Tuning a helical minibinder against the tellurite resistance protein TerB

The target was the tellurite resistance protein TerB from Bacteroidales, possibly a single domain of it. Its binding site lay along a loop and the helix that follows, where exposed aromatic side chains sit among charged ones.

Target sequence: MIKQDFLLVQIEELAKKLAKLLKKKETPGSNTDTLADDCYKDIHLSLQEVQNATAEELTEKVPDWELLELLVKLMLADDRINTDRQQIEKAQQLLYFVQERDRTYSFDRIALAESIRSLLTE

Starting binder, 72 residues: SKEYRRLVARILELMAEIYRLLSPSSKPHFLRVVAAAAAQAKRYGMSIKEARETIAKLEEILRKVRKANANQ

This is the structural model for those sequences.
């Protein structure tokens, strides 16, 4: 199914901002909170909404699996989220939804799933 | 195809080099990623595009591993 032009632009812009966030995070002592907040805003969410919503509610708010995969990556990159086990478990649930919707080989998603599993077993 | 086989050979080469350079504590995690990748490739197949994307990700991992080792 061909995605609409505005959705493709939204996915591309969010991916660019996430890459910028991840690059900035490589600098010791950097603060990425504002950039993460910008990312959530692009998909019409706030940090508080991401933290308070269930996985099911998030899949309803972000039904596109490509955006949802980016949200999972963002949650794992955001230290305000990735230090809370319940939030990491929610990210895992979201990634299961993504895998159900995109039944293809993806090395990036495999690596992401294993990173989550490692965080949950620490 | 000949291109597919070349890409698979490159993937295996990169995985072996990363494994060789990883700290002992990091090797089990990487092996789980490799095993999951092999299983998913068997289950769904791996296209030429997906193989190239895998190579790009493995090259990025290798670069980071080499950088970490150089900083020790």
């Amino acid at each position: 199914m061909i995605k609409q032009d505005f959705l493709l632009v939204q996915i591309e812009e969010l991916a660019k901002k996430l890459a910028k966030l991840l690059k900035k995070k490589e600098t010791p002592g950097s603060n990425t909170d504002t950039l993460a907040d910008d990312c959530y805003k692009d998909i019409h969410l706030s940090l508080q909404e991401v933290q308070n919503a269930t996985a099911e509610e998030l899949t309803e708010k972000v039904p596109d699996w490509e955006l949802l995969e980016l949200l999972v990556k963002l949650m794992l990159a955001d230290d305000r989220i990735n230090t809370d086990r319940q939030q990491i478990e929610k990210a895992q649930q979201l990634l299961y939804f993504v895998q159900e919707r995109d039944r293809t080989y993806s090395f990036d998603r495999i690596a992401l799933a294993e990173s989550i599993r490692s965080l949950l077993t620490e | 195809s000949k291109e597919y086989r070349r890409l698979v050979a490159r993937i295996l080469e990169l995985m072996a080099e990363i494994y060789r350079l990883l700290s002992p504590s990091s090797k089990p995690h990487f092996l789980r990623v490799v095993a999951a990748a092999a299983a998913q490739a068997k289950r769904y197949g791996m296209s030429i595009k997906e193989a190239r994307e895998t190579i790009a990700k493995l090259e990025e991992i290798l670069r980071k591993v080499r950088k970490a080792n150089a900083n020790q």

At the outset, the binder's second and third helices enclosed target Tyr105 and Phe107, with polar contacts to target Asp108 and Ser118 on either side. Every structure and outcome here came from computation, not laboratory measurement. Each candidate was made by mutating the baseline, the best binder so far, and was judged against it.

The first candidate, Arg32 to Ala in helix 2, was predicted to bind far less tightly than the baseline. The arginine had only grazed target Glu114 and Ser118, yet without it the binder could not be placed reliably. Its positive charge near the glutamate may have mattered more than those light contacts suggested.

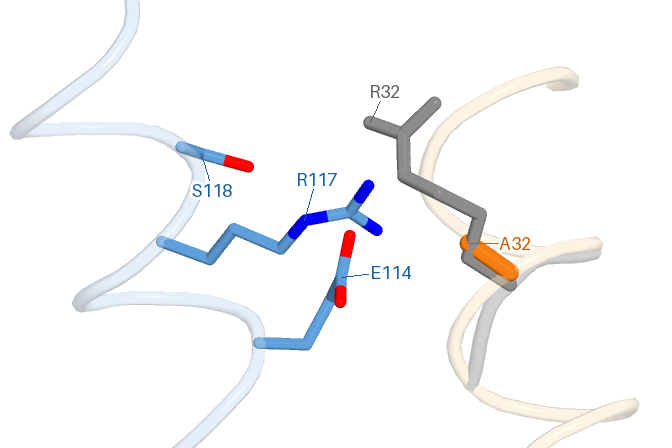
Arg32 to Ala, overlaid on the earlier pose near target Glu114, Arg117 and Ser118, with the old side chain gray, the new one orange and target residues blue. The close-ups each come from a single predicted structure, whose polar contacts are dashed; some don't hold up in repeat predictions, and the text doesn't count them.

According to the prediction, Val33 to Ile with Gln40 to Ala, both in helix 2, bound better. Isoleucine kept valine's contacts with target Phe107, Ala111 and Glu114, perhaps filling that space more fully. Alanine gave up glutamine's hydrogen bond to the target Ser106 backbone and only brushed target Tyr105 and Ile110. Neither mutation could be credited alone, and both entered the baseline.

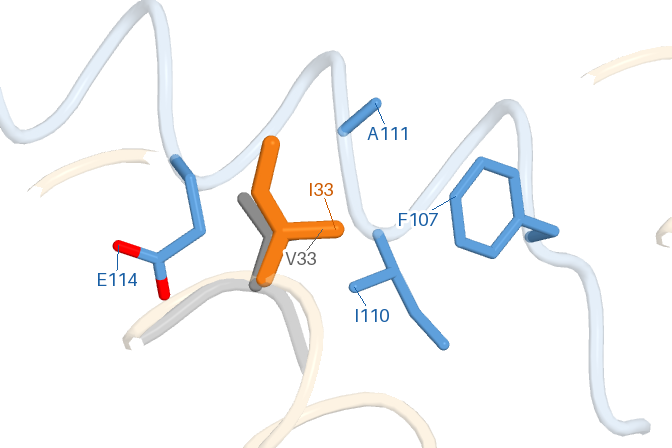
Val33 to Ile beside target Phe107, Ile110, Ala111 and Glu114.

With Tyr44 to Trp in helix 2 and Lys57 to Glu in helix 3, the binder was expected to bind far less tightly. The tyrosine had rested on target Arg103 and Thr104, while the lysine lay against target Phe107 and formed a salt bridge with target Asp108. Now the binder shifted, leaving the tryptophan skimming target Glu26 and the glutamate without a lasting partner. Binder Arg32 lost a salt bridge to target Glu114, and binder Thr54 its hydrogen bond to target Tyr105. Charge reversal beside the aspartate was a plausible cause.

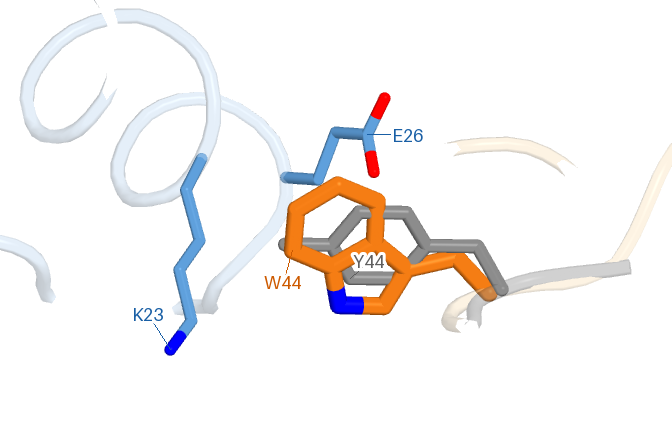
Tyr44 to Trp near target Lys23 and Glu26, with the old binder overlaid on the new pose.

With only Lys57 to Leu in place, predicted binding fell sharply, and no dependable arrangement emerged. Leucine could in principle cover target Phe107 but could not pair with target Asp108, which suggests that the lysine's charge was needed.

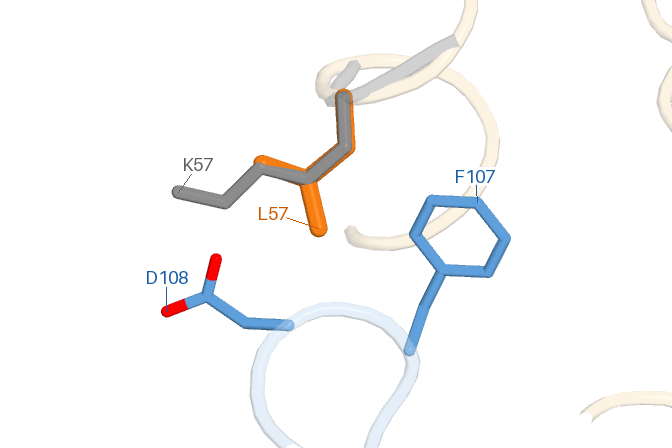
Lys57 to Leu, overlaid on the earlier pose beside target Phe107 and Asp108.

The next candidate combined Glu13 to Arg and Met15 to Phe in helix 1 with Glu50 to Gln and Lys64 to Leu in helix 3, and the set was beneficial for modelled binding. Position 13 stayed clear of the target, while phenylalanine leaned on target Phe107, which methionine had scarcely reached. Glutamine, which can donate a hydrogen bond, kept its contact with target Tyr105 and added a bond to that residue's backbone. Leucine settled against target Glu26, where lysine had made no lasting contact. Binder Arg63 and Lys67 also gained salt bridges to that glutamate, and binder Arg32 came to lie against target Glu114. All four mutations were carried forward, their separate shares unresolved.

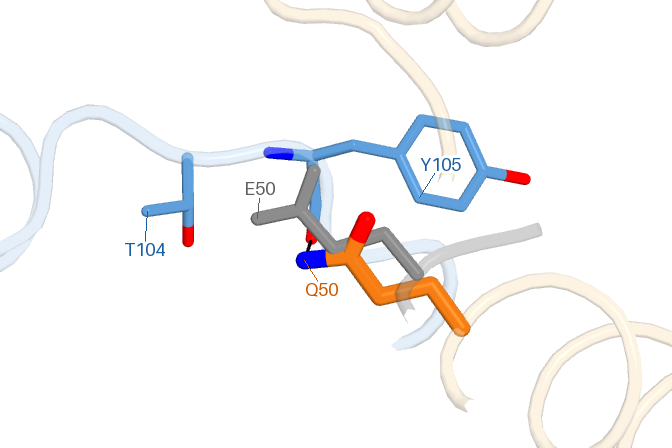
Glu50 to Gln beside target Thr104 and Tyr105.

Under Ser47 to Thr, in the loop between helices 2 and 3, computed affinity stayed about level. Neither side chain engaged the target, and the baseline kept its serine.

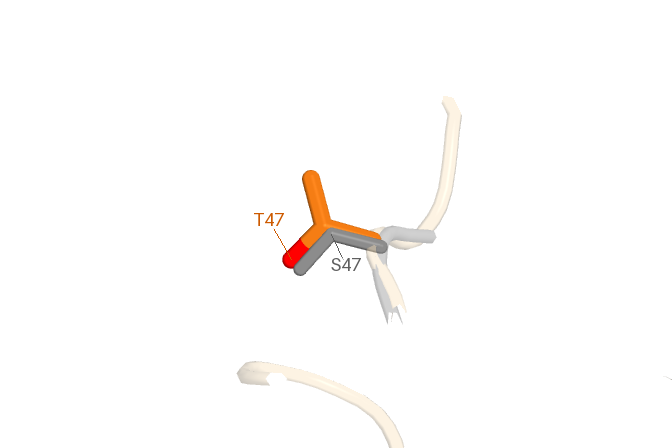
Ser47 to Thr, with no target residue close enough to draw.

The Ala16 to Pro candidate, mutated in helix 1, was predicted to bind more tightly and became the baseline. Neither residue held any contact with the target, and neighboring binder Phe15 lost its packing against target Phe107. Proline tends to bend or break a helix, so the effect may have been indirect, but the contacts did not explain it.

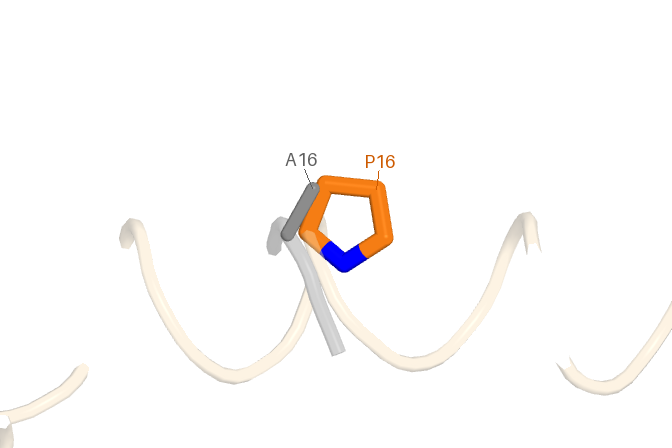
Ala16 to Pro, with no target residue within drawing range.

In the prediction, Ile33 to Phe with Ile61 to His bound far worse, and the complex was left poorly defined. Ile33 had fitted against target Phe107, Ala111 and Glu114, while Ile61 in helix 3 touched the same phenylalanine lightly. A bulky ring may have crowded the first position, or a polar one may have suited the second poorly.

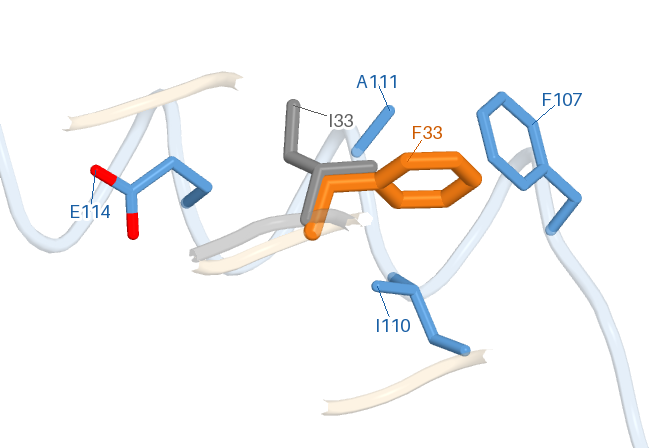
Ile33 to Phe, overlaid on the earlier pose beside target Phe107, Ile110, Ala111 and Glu114.

With Ser26 to Lys, His29 to Leu, Gly45 to Pro and Lys67 to Glu, the binder was expected to bind much less tightly. Position 26 in helix 2 remained out of contact. Nearby, leucine lay against target Glu114 and Ser115 but could not replace histidine's hydrogen bond to the glutamate. The loop proline lost glycine's faint contact with target Tyr105, and Glu67 faced target Glu26 with a like charge instead of a salt bridge. Binder Phe15 and Ala36 gained packing, but binder Arg32 and Gln50 lost contacts. The polar losses probably outweighed the gains.

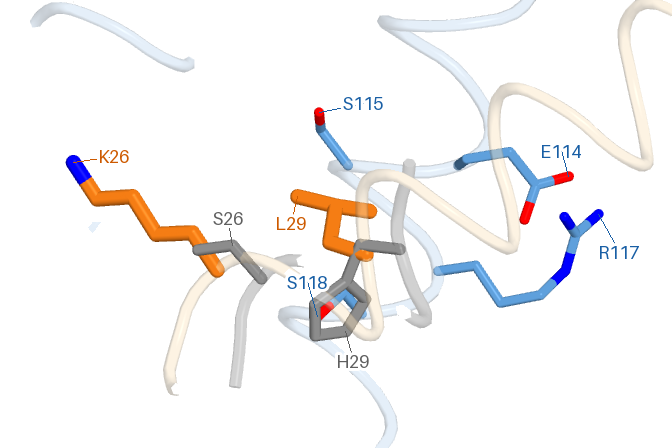
His29 to Leu and Ser26 to Lys, with target Glu114, Ser115, Arg117 and Ser118.

With Arg32 to Glu, Ile33 to Arg, Tyr44 to Ile and Met46 to Trp in place, predicted binding dropped steeply, and no trustworthy complex resulted. The first mutation put an acid where arginine had paired with target Glu114, and the second brought charge to the hydrophobic contact with target Phe107. The others reshaped side chains that had rested on target Tyr105. Any of these could have contributed.

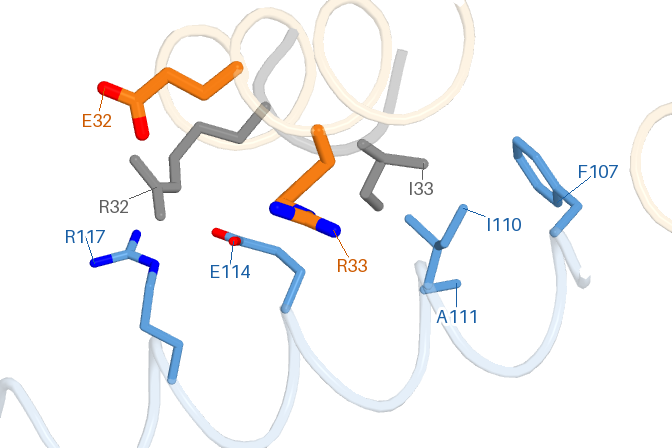
Ile33 to Arg and Arg32 to Glu, overlaid on the earlier pose near target Phe107, Ala111, Glu114 and Arg117.

For modelled binding, Thr54 to Ile in helix 3 was very harmful, leaving the binder's placement uncertain. Threonine had both hydrogen-bonded to target Tyr105 and lain against target Phe107. Isoleucine is similarly branched but larger and lacks the hydroxyl, so the lost bond, the added bulk or both were likely responsible.

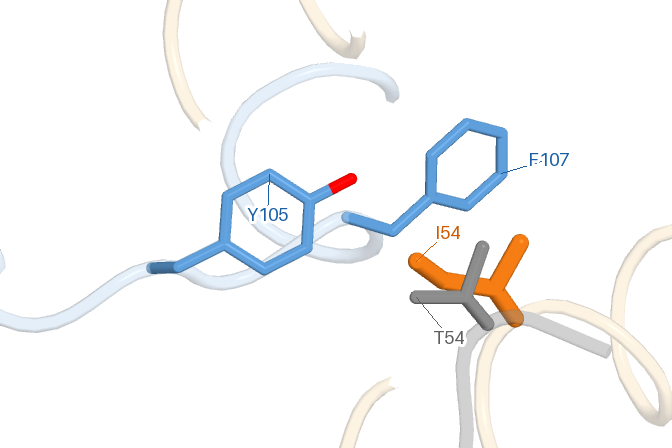
Thr54 to Ile beside target Tyr105 and Phe107.

Under Ala37 to Val, Ala40 to Asp, Leu58 to Glu and Leu64 to Lys, computed affinity moved far downward, with no convincing docked structure. Ala37 and Leu58 had lined target Phe107, Ala40 had sat at the edge of target Tyr105 and Ile110, and Leu64 had covered target Glu26. Adding bulk and acids around the aromatic rings probably spoiled their hydrophobic surroundings, though no mutation was isolated.

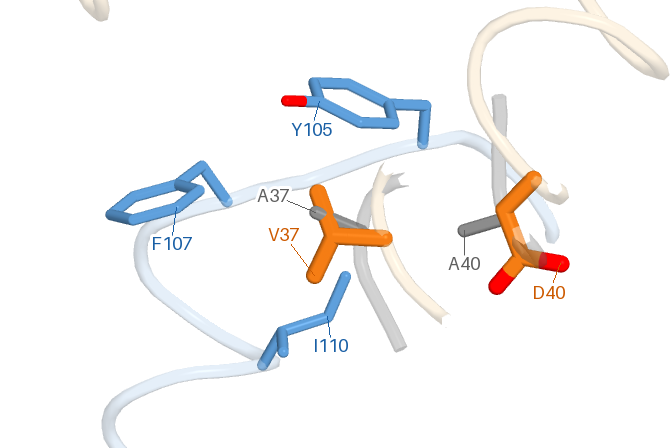
Ala37 to Val and Ala40 to Asp, overlaid on the earlier pose beside target Tyr105, Phe107 and Ile110.

The candidate carrying His29 to Tyr, Arg32 to Trp, Ile33 to Arg and Gln50 to Trp was predicted to bind far less tightly, and its position on the target was unresolved. Large aromatics replaced the binder's polar partners for target Glu114 and the target Tyr105 backbone, while arginine again displaced the isoleucine beside target Phe107. Crowding and lost polar pairing were both plausible.

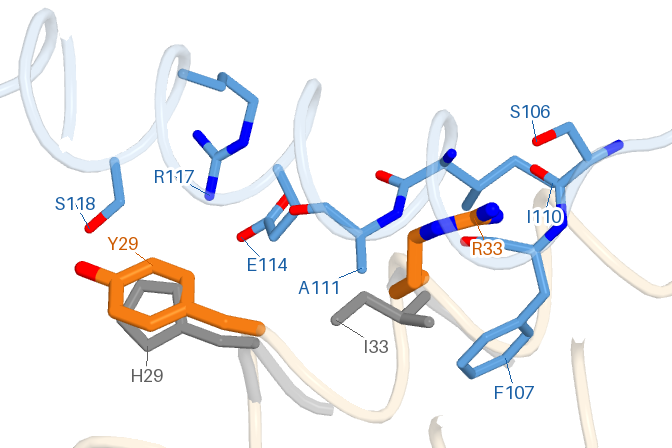
Ile33 to Arg and His29 to Tyr, overlaid on the earlier pose near target Phe107, Ala111, Glu114 and Ser118.

According to the prediction, Leu64 to Lys on its own bound worse. Leucine had lain against target Glu26, whereas the restored lysine made no lasting contact despite its complementary charge. Binder Glu60 no longer sat near that glutamate either, hinting that this end of helix 3 had eased away. Packing apparently served better here than another positive charge.

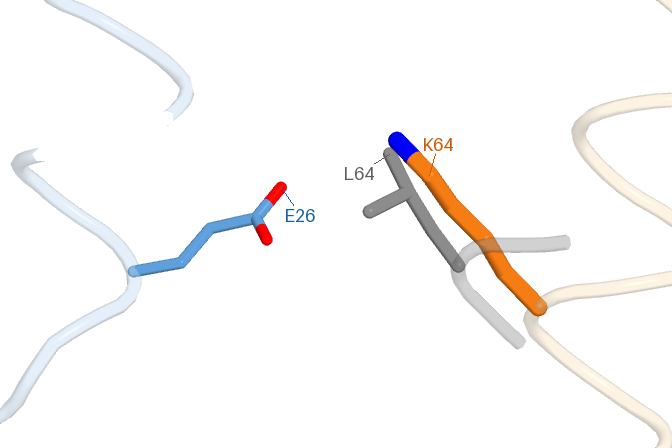
Leu64 to Lys beside target Glu26.

With His29 to Phe, Ala40 to Gln, Ser47 to Thr and Gln50 to Glu, the binder was expected to bind far less tightly, and it found no well-supported position. Phenylalanine could not reproduce histidine's hydrogen bond to target Glu114, and glutamate was an unlikely substitute for glutamine at the target Tyr105 backbone. Gln40 restored a longer side chain beside that tyrosine. The loop threonine had been neutral alone, so suspicion fell on the other three.

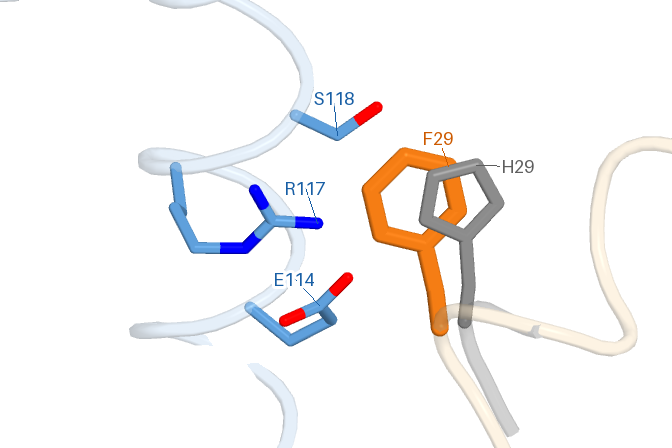
His29 to Phe, overlaid on the earlier pose beside target Glu114, Arg117 and Ser118.

With Lys67 to Asp in place in helix 3, predicted binding fell. The lysine's salt bridge to target Glu26 vanished, and aspartate found no replacement partner. Like the earlier glutamate at this position, it suggested that an acid is a poor match for this spot.

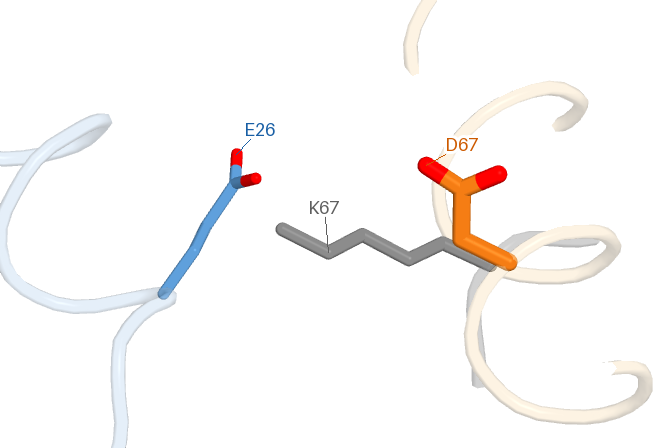
Lys67 to Asp near target Glu26.

The best design was therefore the baseline reached with Ala16 to Pro, which also carried Glu13 to Arg, Met15 to Phe, Val33 to Ile, Gln40 to Ala, Glu50 to Gln and Lys64 to Leu. It was predicted to bind far better than the starting binder, with a confidently modelled interface.

Final binder: SKEYRRLVARILRLFPEIYRLLSPSSKPHFLRIVAAAAAAAKRYGMSIKQARETIAKLEEILRLVRKANANQ

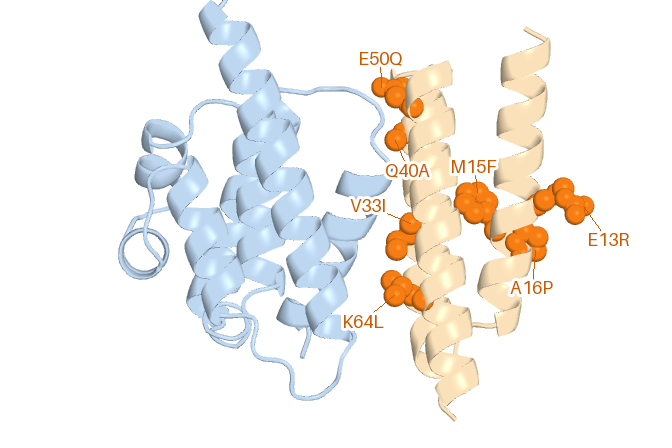
The final complex, with the target pale blue, the binder pale orange and side chains that differ from the start as orange spheres.

The predictions favor a binder that encloses the target's two aromatic rings. Binder Ile33, Ala37 and Leu58 supplied small or aliphatic side chains around target Phe107, while binder Ala41, Tyr44 and Met46 covered target Tyr105. Binder Gln50 and Thr54 hydrogen-bonded to that tyrosine, and the small hydroxyl-bearing residue at 54 had the more direct support.

Around this core, the predictions favor positive charge facing the target's acids: binder Arg32 at target Glu114, binder Lys57 at target Asp108, and binder Arg63 and Lys67 at target Glu26, with a leucine at binder position 64. Binder His29 offered a further hydrogen bond to target Glu114. They argue against removing the charge at binder positions 32 and 57 or reversing it at 67. Less certainly, since those mutations came in groups, they also disfavor replacing binder His29 or putting bulky or charged side chains around target Phe107.